Designing a minibinder against bacterial RecF

This site on the DNA replication and repair protein RecF poses a problem of mixed chemistry. Exposed hydrophobic side chains on its strands and loops lie among lysines, arginines and a few acidic residues, with charged and polar helix surfaces alongside. A binder has to cover the greasy parts while giving a partner to any polar group it takes out of water.

The target sequence is: MKIYNLKLTNYRNHSKLNLDFDDKLTLITGPNGSGKSNILEAIHLLSTGRSDRSRYDRDLIQYNKFFCTVAAKVSTGEEKFDLELQIIGSEKGGNLSIKKAKINKVAKSIQYFTGIFNSVLFSPEDIQLTTGSPSERRKYIDNLISQVDINYKRALNDYVKAVRQRNKLLENISQGTGGWDQIDFYTNQILTNGMLIQEKRGKMFKNIKSIIGDNGIKLGGEGTKLELEYKKNEISKERLEEYKNREIAAKTCLIGPHRDDFEIHFNKHNVSEFGSRGEQRTCVLALKLAEIEYIEKIKKERPVLLLDDIFSELDAKHQEAVLQTIEGQQTTITSTANLEFIKDKALRVVLLPIE

The starting binder, 82 residues long, is: SLSQEEIKEIAKDFAKRRGVDYDKLSDEQQDAIELLVIFYGSEGLEEAPQSVLDQIVSGEIFDDDGAPRDLDDLIDDAEANQ

Structure prediction before any mutation:
């Protein structure tokens, strides 16, 4: 996949930006606060339909503005696309917004827009996949699978809604205020959608398992053993019946994909609990490199690679592993530092601000 | 393009035709209906699914933390159920 051009209007700190990309490697430089990370965020937004750096899409709109636009010219396979995503916020304030998507100037739903163009974003915040909460790890998995599987995204949305409704009914049942007549419908919804989600998560973890092992050896040397463990809270009719009284007492759903997690084991140790900072970086980098191959396996084409200021914290071995990955697909790199070892390879160097 | 007053008037009329008292809604619920006017346009607004309006009125526009959800999730849900 390739991106040829990006246009931003009222996006973060970019009032108006028009940027062309090299077919292989583009380097974007400038001081902190010049908007380098915001450019990569905008490209990744076209792939996922959401930003990893914000809770609300409204946050992507420039201060004192009520809309923003992200437009790009991309290619996937032999086809070229004009992608446009507009985010419109309320002039009254608040966090509400709505997205309007166009593919080749034709309006499309966000659901069909997501995943036309694929990208992988490496950022310094990715360490939170090891140090953060299970909720952050679930969000990561959901964003990755949803980029390549529309049926997963649909099942996930239906599941989340059914869990919320079932939680309300469990509370009413616990308080003796009704809910028994309605709960079976939502129990069936969480069973059906939850099983589909966990099946697709299991397939993703199976596909990535050997790739992470190989990346562990590449990054940590011979004898480094990285293992990915899916911590599935299995949903089944039998388990829902077994947990029924516990769920009523707790007033919440205790079983299903919303309780799932995963662990990365570095040499048989959970890296989040026992790993050094260097070991955590190795695990995160191994996982992020595996995303590229996962997407390629499904889409039959390598995603665009986006590297957001990551080289300053990597040792020479990790830098070399990332540099070898750059050559496999179109890549855009941001850095505050002068990257002498990249300078000879980058056919396009962009200095911000260019407004 | 429509002014803020025009958008509010269209949103209020749309809600009224669907049996909703716009003035009794919260600011966030009113904003959600006004964003629907922008999304569908004045001519397309009658095609908006009733389920989207029902979710706004019931307060289902909030996530588990009580923050507003994106309206495109509500529209996607309505399309999936057609």
């Amino acid at each position: 996949m390739k991106i040829y051009n990006l246009k931003l209007t009222n996006y973060r700190n970019h009032s108006k930006l028009n940027l062309d990309f090299d077919d292989k490697l583009t380097l974007i430089t400038g001081p902190n606060g010049s908007g380098k990370s915001n450019i990569l965020e905008a490209i990744h937004l076209l792939s996922t339909g959401r930003s990893d750096r914000s809770r609300y899409d409204r946050d992507l709109i420039q201060y004192n503005k009520f809309f923003c636009t992200v437009a790009a010219k991309v290619s996937t396979g032999e086809e070229k696309f004009d992608l446009e995503l507009q985010i419109i916020g309320s002039e009254k304030g608040g966090n509400l917004s709505i997205k309007k998507a166009k593919i080749n100037k034709v309006a499309k739903s966000i659901q069909y827009f997501t995943g036309i163009f694929n990208s992988v974003l490496f950022s310094p915040e990715d360490i939170q996949l090891t140090t953060g909460s299970p909720s952050e790890r679930r969000k990561y998995i959901d964003n990755l699978i949803s980029q390549v599987d529309i049926n997963y995204k649909r099942a996930l949305n239906d599941y989340v809604k059914a869990v919320r409704q079932r939680n309300k009914l469990l509370e009413n049942i616990s308080q003796g205020t009704g809910g028994w007549d309605q709960i079976d419908f939502y129990t069936n919804q969480i069973l059906t959608n939850g099983m589909l989600i966990q099946e697709k998560r299991g397939k993703m973890f199976k596909n990535i398992k050997s790739i992470i092992g190989d990346n562990g050896i590449k990054l940590g040397g011979e004898g480094t053993k990285l293992e990915l463990e899916y911590k599935k809270n299995e949903i089944s009719k039998e388990r829902l019946e077994e947990y029924k009284n516990r769920e009523i007492a707790a007033k919440t759903c205790l079983i299903g994909p919303h309780r799932d997690d995963f662990e990365i084991h570095f040499n048989k140790h959970n890296v989040s609990e026992f790993g050094s900072r260097g070991e955590q970086r190795t695990c995160v980098l191994a996982l992020k490199l595996a995303e590229i191959e996962y997407i390629e396996k499904i889409k039959k084409e390598r995603p665009v690679l986006l590297l957001d200021d990551i080289f300053s914290e990597l040792d020479a071995k990790h830098q070399e592993a990332v540099l070898q990955t750059i050559e496999g697909q179109q890549t855009t790199i941001t850095s505050t530092a002068n990257l002498e070892f990249i300078k000879d390879k980058a056919l396009r160097v962009v200095l911000l601000p260019i407004e | 393009s429509l002014s803020q007053e025009e958008i509010k008037e269209i949103a209020k009329d749309f809600a009224k035709r669907r049996g909703v008292d716009y003035d009794k809604l919260s600011d966030e619920q009113q904003d959600a209906i006004e964003l629907l006017v922008i999304f569908y346009g004045s001519e397309g607004l009658e095609e908006a699914p009733q389920s989207v309006l029902d979710q706004i009125v019931s307060g289902e526009i909030f996530d588990d933390d009580g923050a507003p959800r994106d309206l495109d999730d509500l529209i996607d849900d309505a399309e999936a159920n057609q």

All structures and outcomes here are computed, and no experiment backs any statement about binding. Each design mutates the working design, meaning the best one so far, and is compared with it. At first this is the starting binder.

1. What happens with E60Y/D70E/L71F, which alters two binder loop positions and one in helix 4? The modelled interaction gets weaker, and the working design stays. Originally, the binder's Glu60 hydrogen-bonds to target Gln165, and its Leu71 rests on target Ile98. Its Asp70 forms salt bridges with target Arg50 and Lys99 and a hydrogen bond with target Ser97. The mutant cannot be placed reliably, so its contacts are unknown. A longer acid or a bulkier ring may fit poorly here, but no single mutation can be blamed.

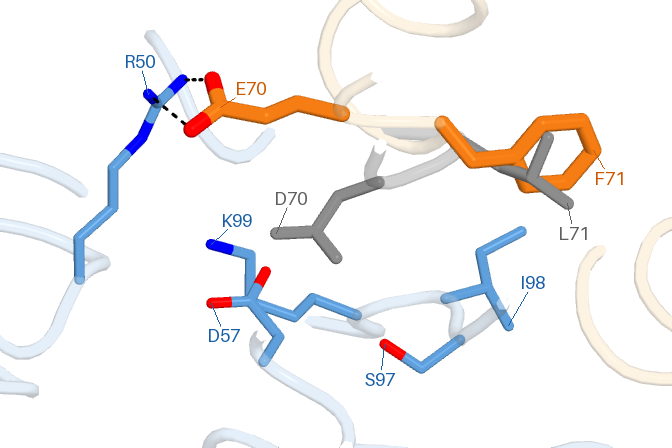
Close-up of D70E/L71F near target Arg50, Asp57, Ser97, Ile98 and Lys99, with old side chains in gray, new ones in orange and target residues in blue. Each close-up shows one of several predicted models, with close polar atoms joined by dashes; the text follows the consensus of the predictions, so the two can differ.

2. How does L35I/D76W, in binder helices 2 and 4, compare? The modelled interaction is about as strong as before, so neither mutation is kept. The binder's Leu35 lies against target Ile88, Leu96 and Ser97; isoleucine gives up Ser97 and adds Gly89, Ser90 and Ile98. The binder's Trp76 reaches beyond Gln111, the aspartate's partner on the target, to Lys153, Arg154 and Asn157. Binder Asp77 gains a salt bridge to target Lys161, but those from binder Asp31 to target Lys92 and binder Asp73 to target Arg50 disappear. Gains and losses may cancel.

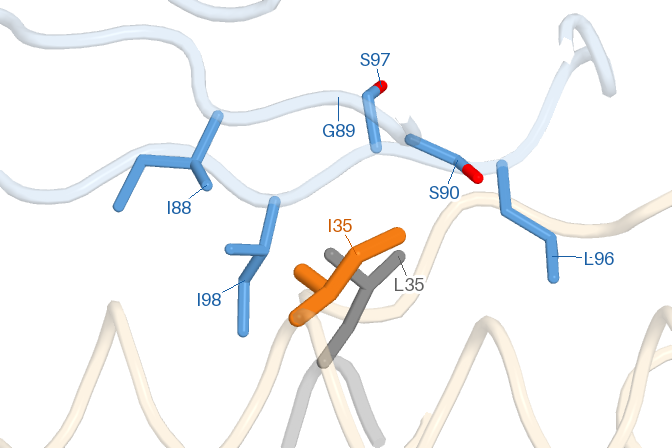
Close-up of L35I with target Ile88, Gly89, Ser90, Leu96, Ser97 and Ile98.

3. What does D76Y do on its own in helix 4? It leaves the modelled interaction essentially unchanged and is not adopted. The binder's tyrosine leans on target Gln111 just as the aspartate does. Trading a charge for a ring finds no new partner, which suggests that the acid is dispensable here.

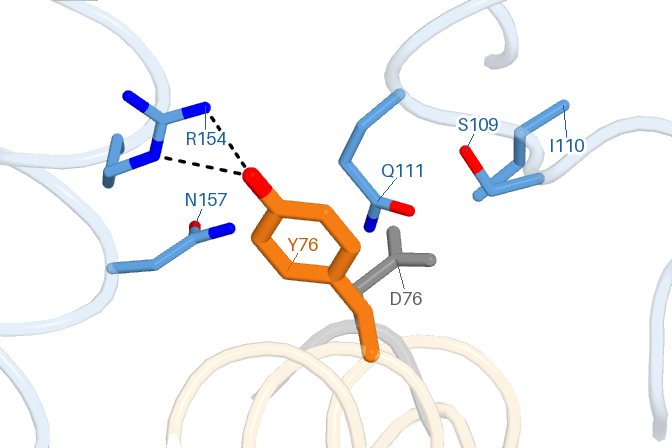
Close-up of D76Y with target Ile110, Gln111, Arg154 and Asn157.

4. What follows when D73Y/D77Q removes two acids from helix 4? The modelled interaction holds level, and the working design stands. Binder position 73 exchanges a salt bridge with target Arg50 for packing against target Gln111. At binder position 77, an aspartate uncomfortably near target Asp158 becomes a glutamine that hydrogen-bonds to it. Relief of that repulsion may offset the lost salt bridge, though each mutation could simply matter little.

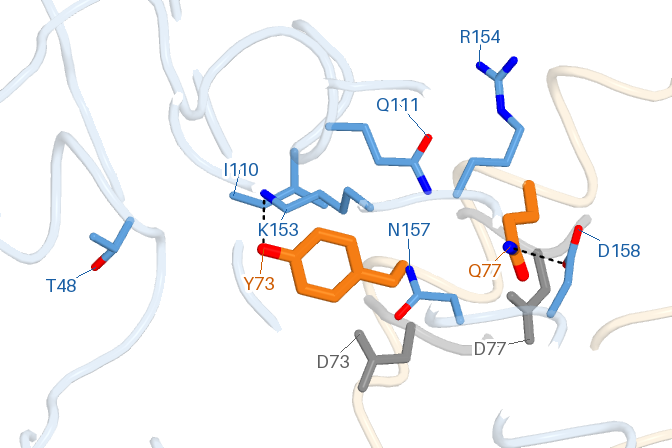
Close-up of D73Y/D77Q with target Gln111, Arg154, Asn157 and Asp158.

5. How does Q4K/A32Y/D72I, spread over helices 1, 2 and 4, fare? The modelled interaction gets much weaker, and the design is dropped. In the working design, binder Gln4 hydrogen-bonds to target Glu91, and binder Ala32 only grazes target Leu96. Binder Asp72 sits against target Lys99 and Ile110, pairing with the lysine's charge. No dependable binding arrangement emerges for the mutant. Crowding by the tyrosine and loss of a polar group at position 72 are both plausible causes.

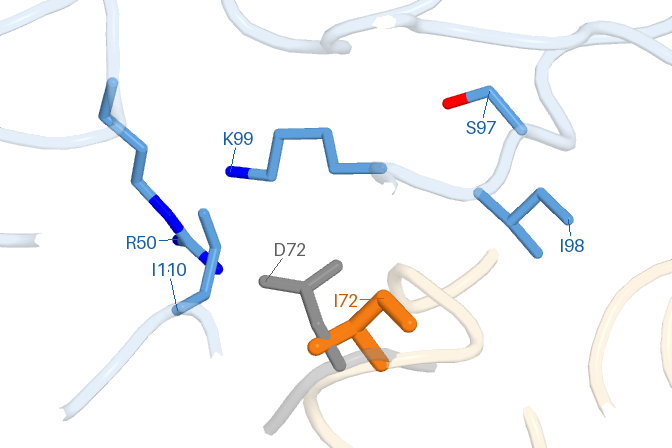
Close-up of D72I with target Arg50, Ser97, Ile98, Lys99 and Ile110.

6. What is the effect of Q4R/Q55I, in helices 1 and 3? There is no appreciable change in the modelled interaction, and both mutations are set aside. The binder's Arg4 turns the hydrogen bond with target Glu91 into a salt bridge. Its Gln55 only brushes target Lys161, and isoleucine makes no lasting contact. An exposed ion pair must compete with water, which may explain why the new one brings no evident benefit.

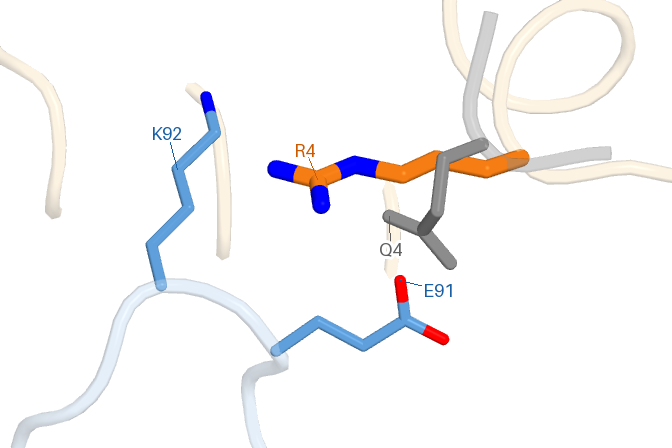
Close-up of Q4R with target Glu91 and Lys92.

7. Where does L35V/F62Y/L71M, in helix 2, a loop and helix 4, lead? To a far weaker modelled interaction, so the working design is retained. Binder Leu35 and Leu71 cover the target's hydrophobic patch of Ile88, Leu96 and Ile98, while binder Phe62 hardly reaches target Arg164. The mutant has no trustworthy placement. A smaller valine and a more flexible methionine could loosen the packing, but their effects cannot be separated from the tyrosine's.

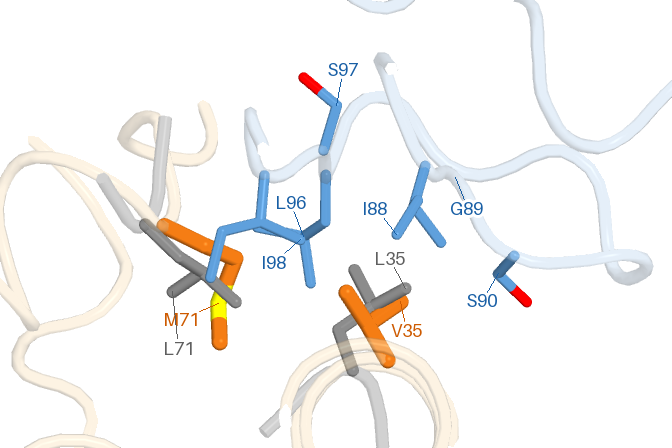
Close-up of L35V/L71M with target Ile88, Leu96, Ser97 and Ile98.

8. What does D76W do by itself? The modelled interaction stays much the same, and the mutation is not kept. The binder's tryptophan again spreads from target Gln111 across Lys153, Arg154 and Asn157, now with a backbone hydrogen bond involving Arg154. Binder Asp64 also pairs with target Arg164, and binder Asp77 hydrogen-bonds to target Asn157. These additions do not explain the flat result; more contact need not mean stronger predicted binding.

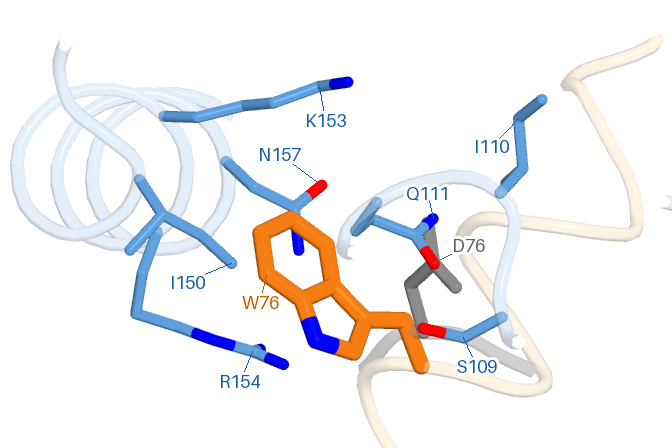
Close-up of D76W with target Gln111, Lys153, Arg154 and Asn157.

9. What comes of L35I/D72N, in helices 2 and 4? The modelled interaction gets stronger, and this becomes the working design. Binder Ile35 makes the same contacts as in design 2. Binder Asn72 gives up the salt bridge to target Lys99 but hydrogen-bonds to its backbone, lies against target Ile98, and removes a negative charge near target Asp57. An amide can donate a hydrogen bond, which a carboxylate cannot, and this may suit the target's strand. Elsewhere, binder Gln30 gains a hydrogen bond to target Lys92, while binder Asp70 loses its salt bridge to target Arg50. Since L35I brings no gain in design 2, the asparagine is the likelier contributor, though D72N is not tested alone.

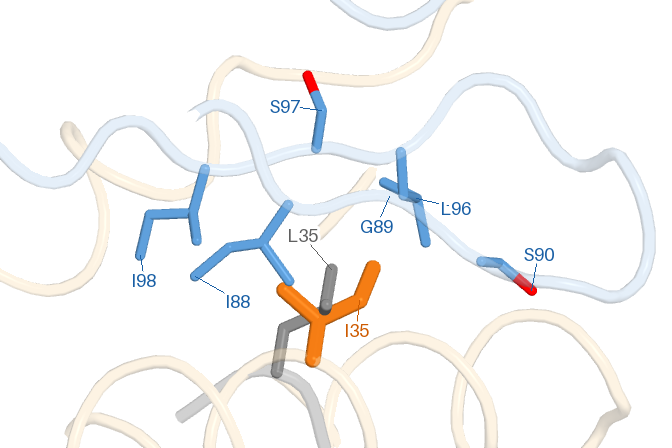
Close-up of L35I with target Ile88, Gly89, Ser90, Leu96, Ser97 and Ile98.

10. How does the new working design respond to E28D/I38Q/D76W, in helices 2 and 4? Its modelled interaction strengthens, and all three mutations are carried forward. Binder residue 28 only skims target Leu96 with either acid. Binder Gln38 keeps the isoleucine's contact with target Ile88 but loses the one with target Phe66. Binder Asp76, by now merely grazing target Lys161, gives way to a tryptophan lying across target Gln111, Lys153, Arg154 and Asn157. A flat ring suits the aliphatic stems of such side chains, but D76W alone makes no difference in design 8, so the gain belongs to the combination in this background.

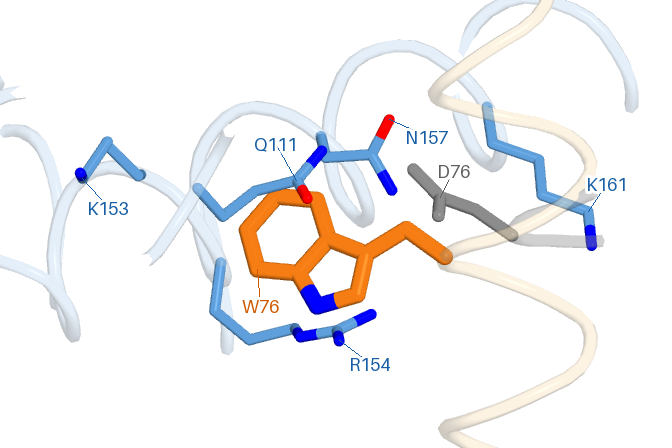
Close-up of D76W with target Gln111, Lys153, Arg154, Asn157 and Lys161.

11. What happens when N72Q lengthens the helix 4 amide by one carbon? The modelled interaction weakens sharply, and the asparagine stays. The binder's glutamine touches target Ile98 and Ile110, but both the packing on target Lys99 and the hydrogen bond to its backbone are gone. Binder Phe39 also loses touch with Lys99. Because the functional group is the same, reach and geometry appear decisive.

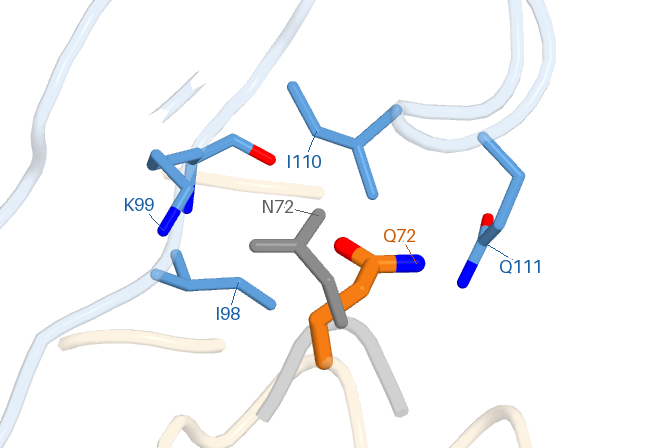
Close-up of N72Q with target Ile98, Lys99, Ile110 and Gln111.

12. What does the larger ring of F39W do in helix 2? It makes the modelled interaction much weaker and is rejected. The binder's tryptophan still lies on target Ile98, Lys99 and Lys100, but the backbone hydrogen bond with Lys100 is lost. Binder Ile61 and Leu71 also part from target Leu96 and Ser97, respectively. The extra bulk may be nudging the binder out of its close fit along this strand.

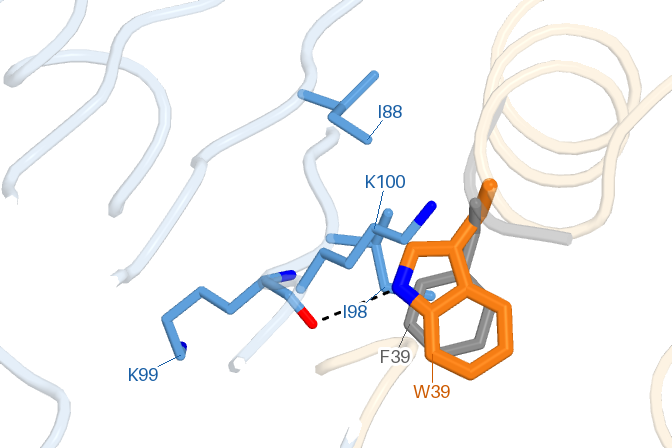
Close-up of F39W with target Ile88, Ile98, Lys99 and Lys100.

13. How does R69I/N72Y/D73E, around the start of helix 4, turn out? The modelled interaction is far weaker, leaving the working design in place. Binder Ile69 keeps contact with target Arg164 without the arginine's like charge. Binder Glu73 hydrogen-bonds to the backbone of target Ile110, whereas Asp73 scarcely meets target Asn157. Binder Tyr72 covers more of the target, but its hydrogen bond goes to the backbone of Lys108 instead of Lys99. Binder Phe39 loses its backbone hydrogen bond with target Lys100 too. Disrupted strand bonding would fit designs 11 and 12, although no mutation is isolated here.

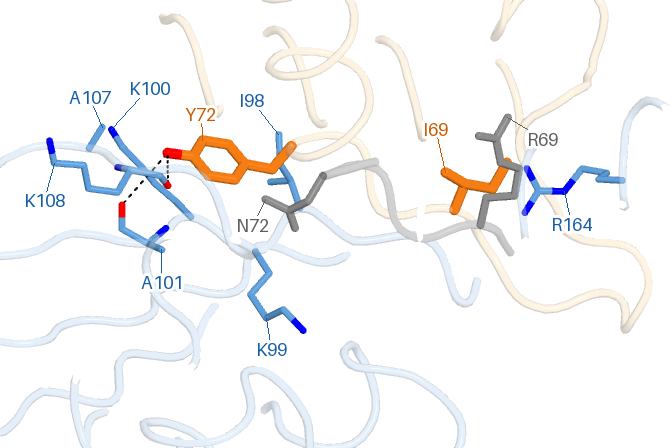
Close-up of R69I/N72Y with target Ile98, Lys99, Lys100, Lys108 and Arg164.

14. What about R17K, which swaps one basic residue for another in helix 1? The modelled interaction gets stronger, and the mutation joins the working design. Neither side chain makes sustained contact with the target. Binder Asp27 now meets target Lys92, and binder Asn72 meets target Ile98, while other contacts lapse, including the salt bridge from binder Asp70 to target Lys99. These shifts do not explain the gain, which is presumably indirect.

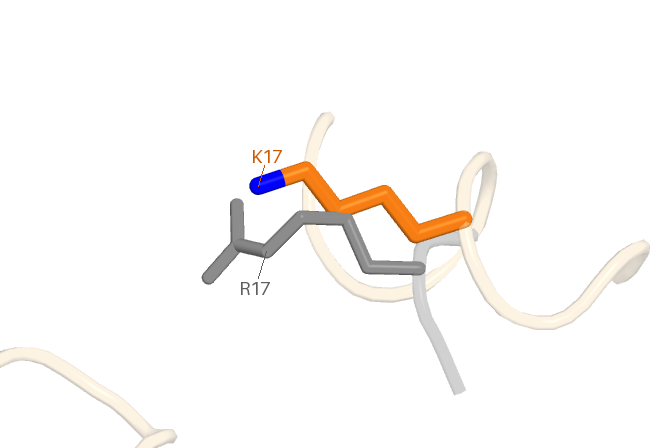
Close-up of R17K, with no target residue near enough to be drawn.

15. What results when N72I puts a hydrophobic side chain in place of the helix 4 amide? A large weakening of the modelled interaction, so the mutation is discarded. The binder's isoleucine touches only target Ile98, losing Lys99 and Ile110, and its side chain cannot hydrogen-bond to the Lys99 backbone. Binder Asp70 regains its salt bridge to that lysine, evidently without making up the loss. Despite its hydrophobic neighbours, this position seems to call for a short polar group.

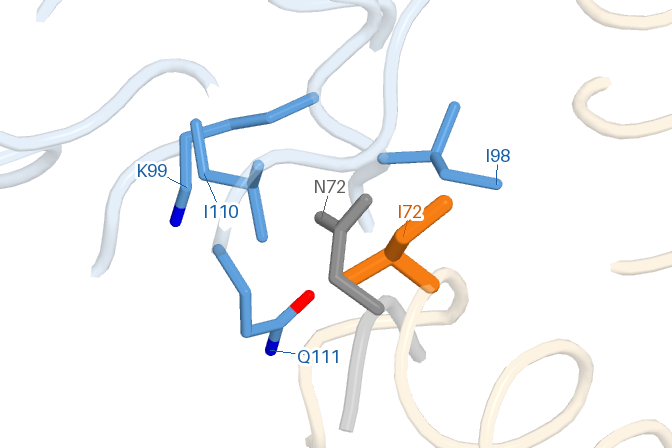
Close-up of N72I with target Ile98, Lys99, Ile110 and Gln111.

The best overall is design 14, carrying R17K/E28D/L35I/I38Q/D72N/D76W. Its modelled interaction is much stronger than the starting binder's, and its interface is predicted with confidence.

Its sequence is: SLSQEEIKEIAKDFAKKRGVDYDKLSDDQQDAIEILVQFYGSEGLEEAPQSVLDQIVSGEIFDDDGAPRDLNDLIWDAEANQ

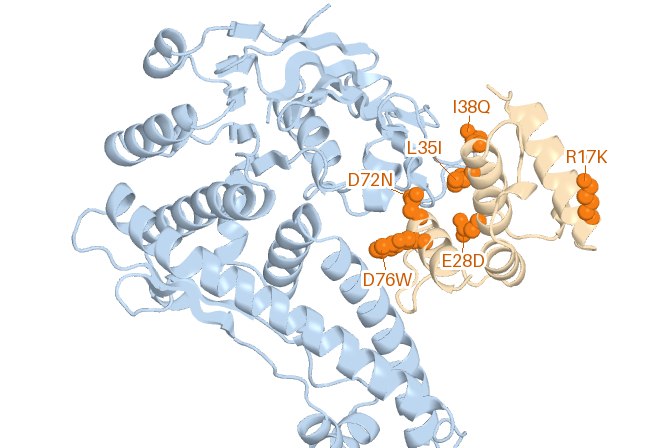
The whole final complex, with the target in pale blue, the binder in pale orange and side chains that differ from the start as orange spheres.

What, then, does this target want from a binder? The predictions favor a close fit along the target's strand from Ile98 to Lys100. The clearest preferences are for asparagine at binder position 72, hydrogen-bonded to the Lys99 backbone, and phenylalanine at binder position 39. Next to them, binder Ile35 and Leu71 cover target Leu96 and Ile98 with branched aliphatic side chains, although neither position is varied alone.

Around this core, the favored design sets acids against the target's bases: binder Asp31 and Glu34 with Lys92, Asp70 with Arg50, and Asp77 with Arg154 and Lys161. Binder position 76 accepts an aromatic ring, with tryptophan covering the most helix surface, but no ring helps by itself. Lysine is favored over arginine at binder position 17 for reasons the contacts leave open.

The predictions argue against tryptophan at binder position 39 and against a longer or hydrophobic side chain at 72. They also suggest caution with changes at 71, and with extra peripheral contacts bought at the cost of the hydrogen bonds along the target's strand.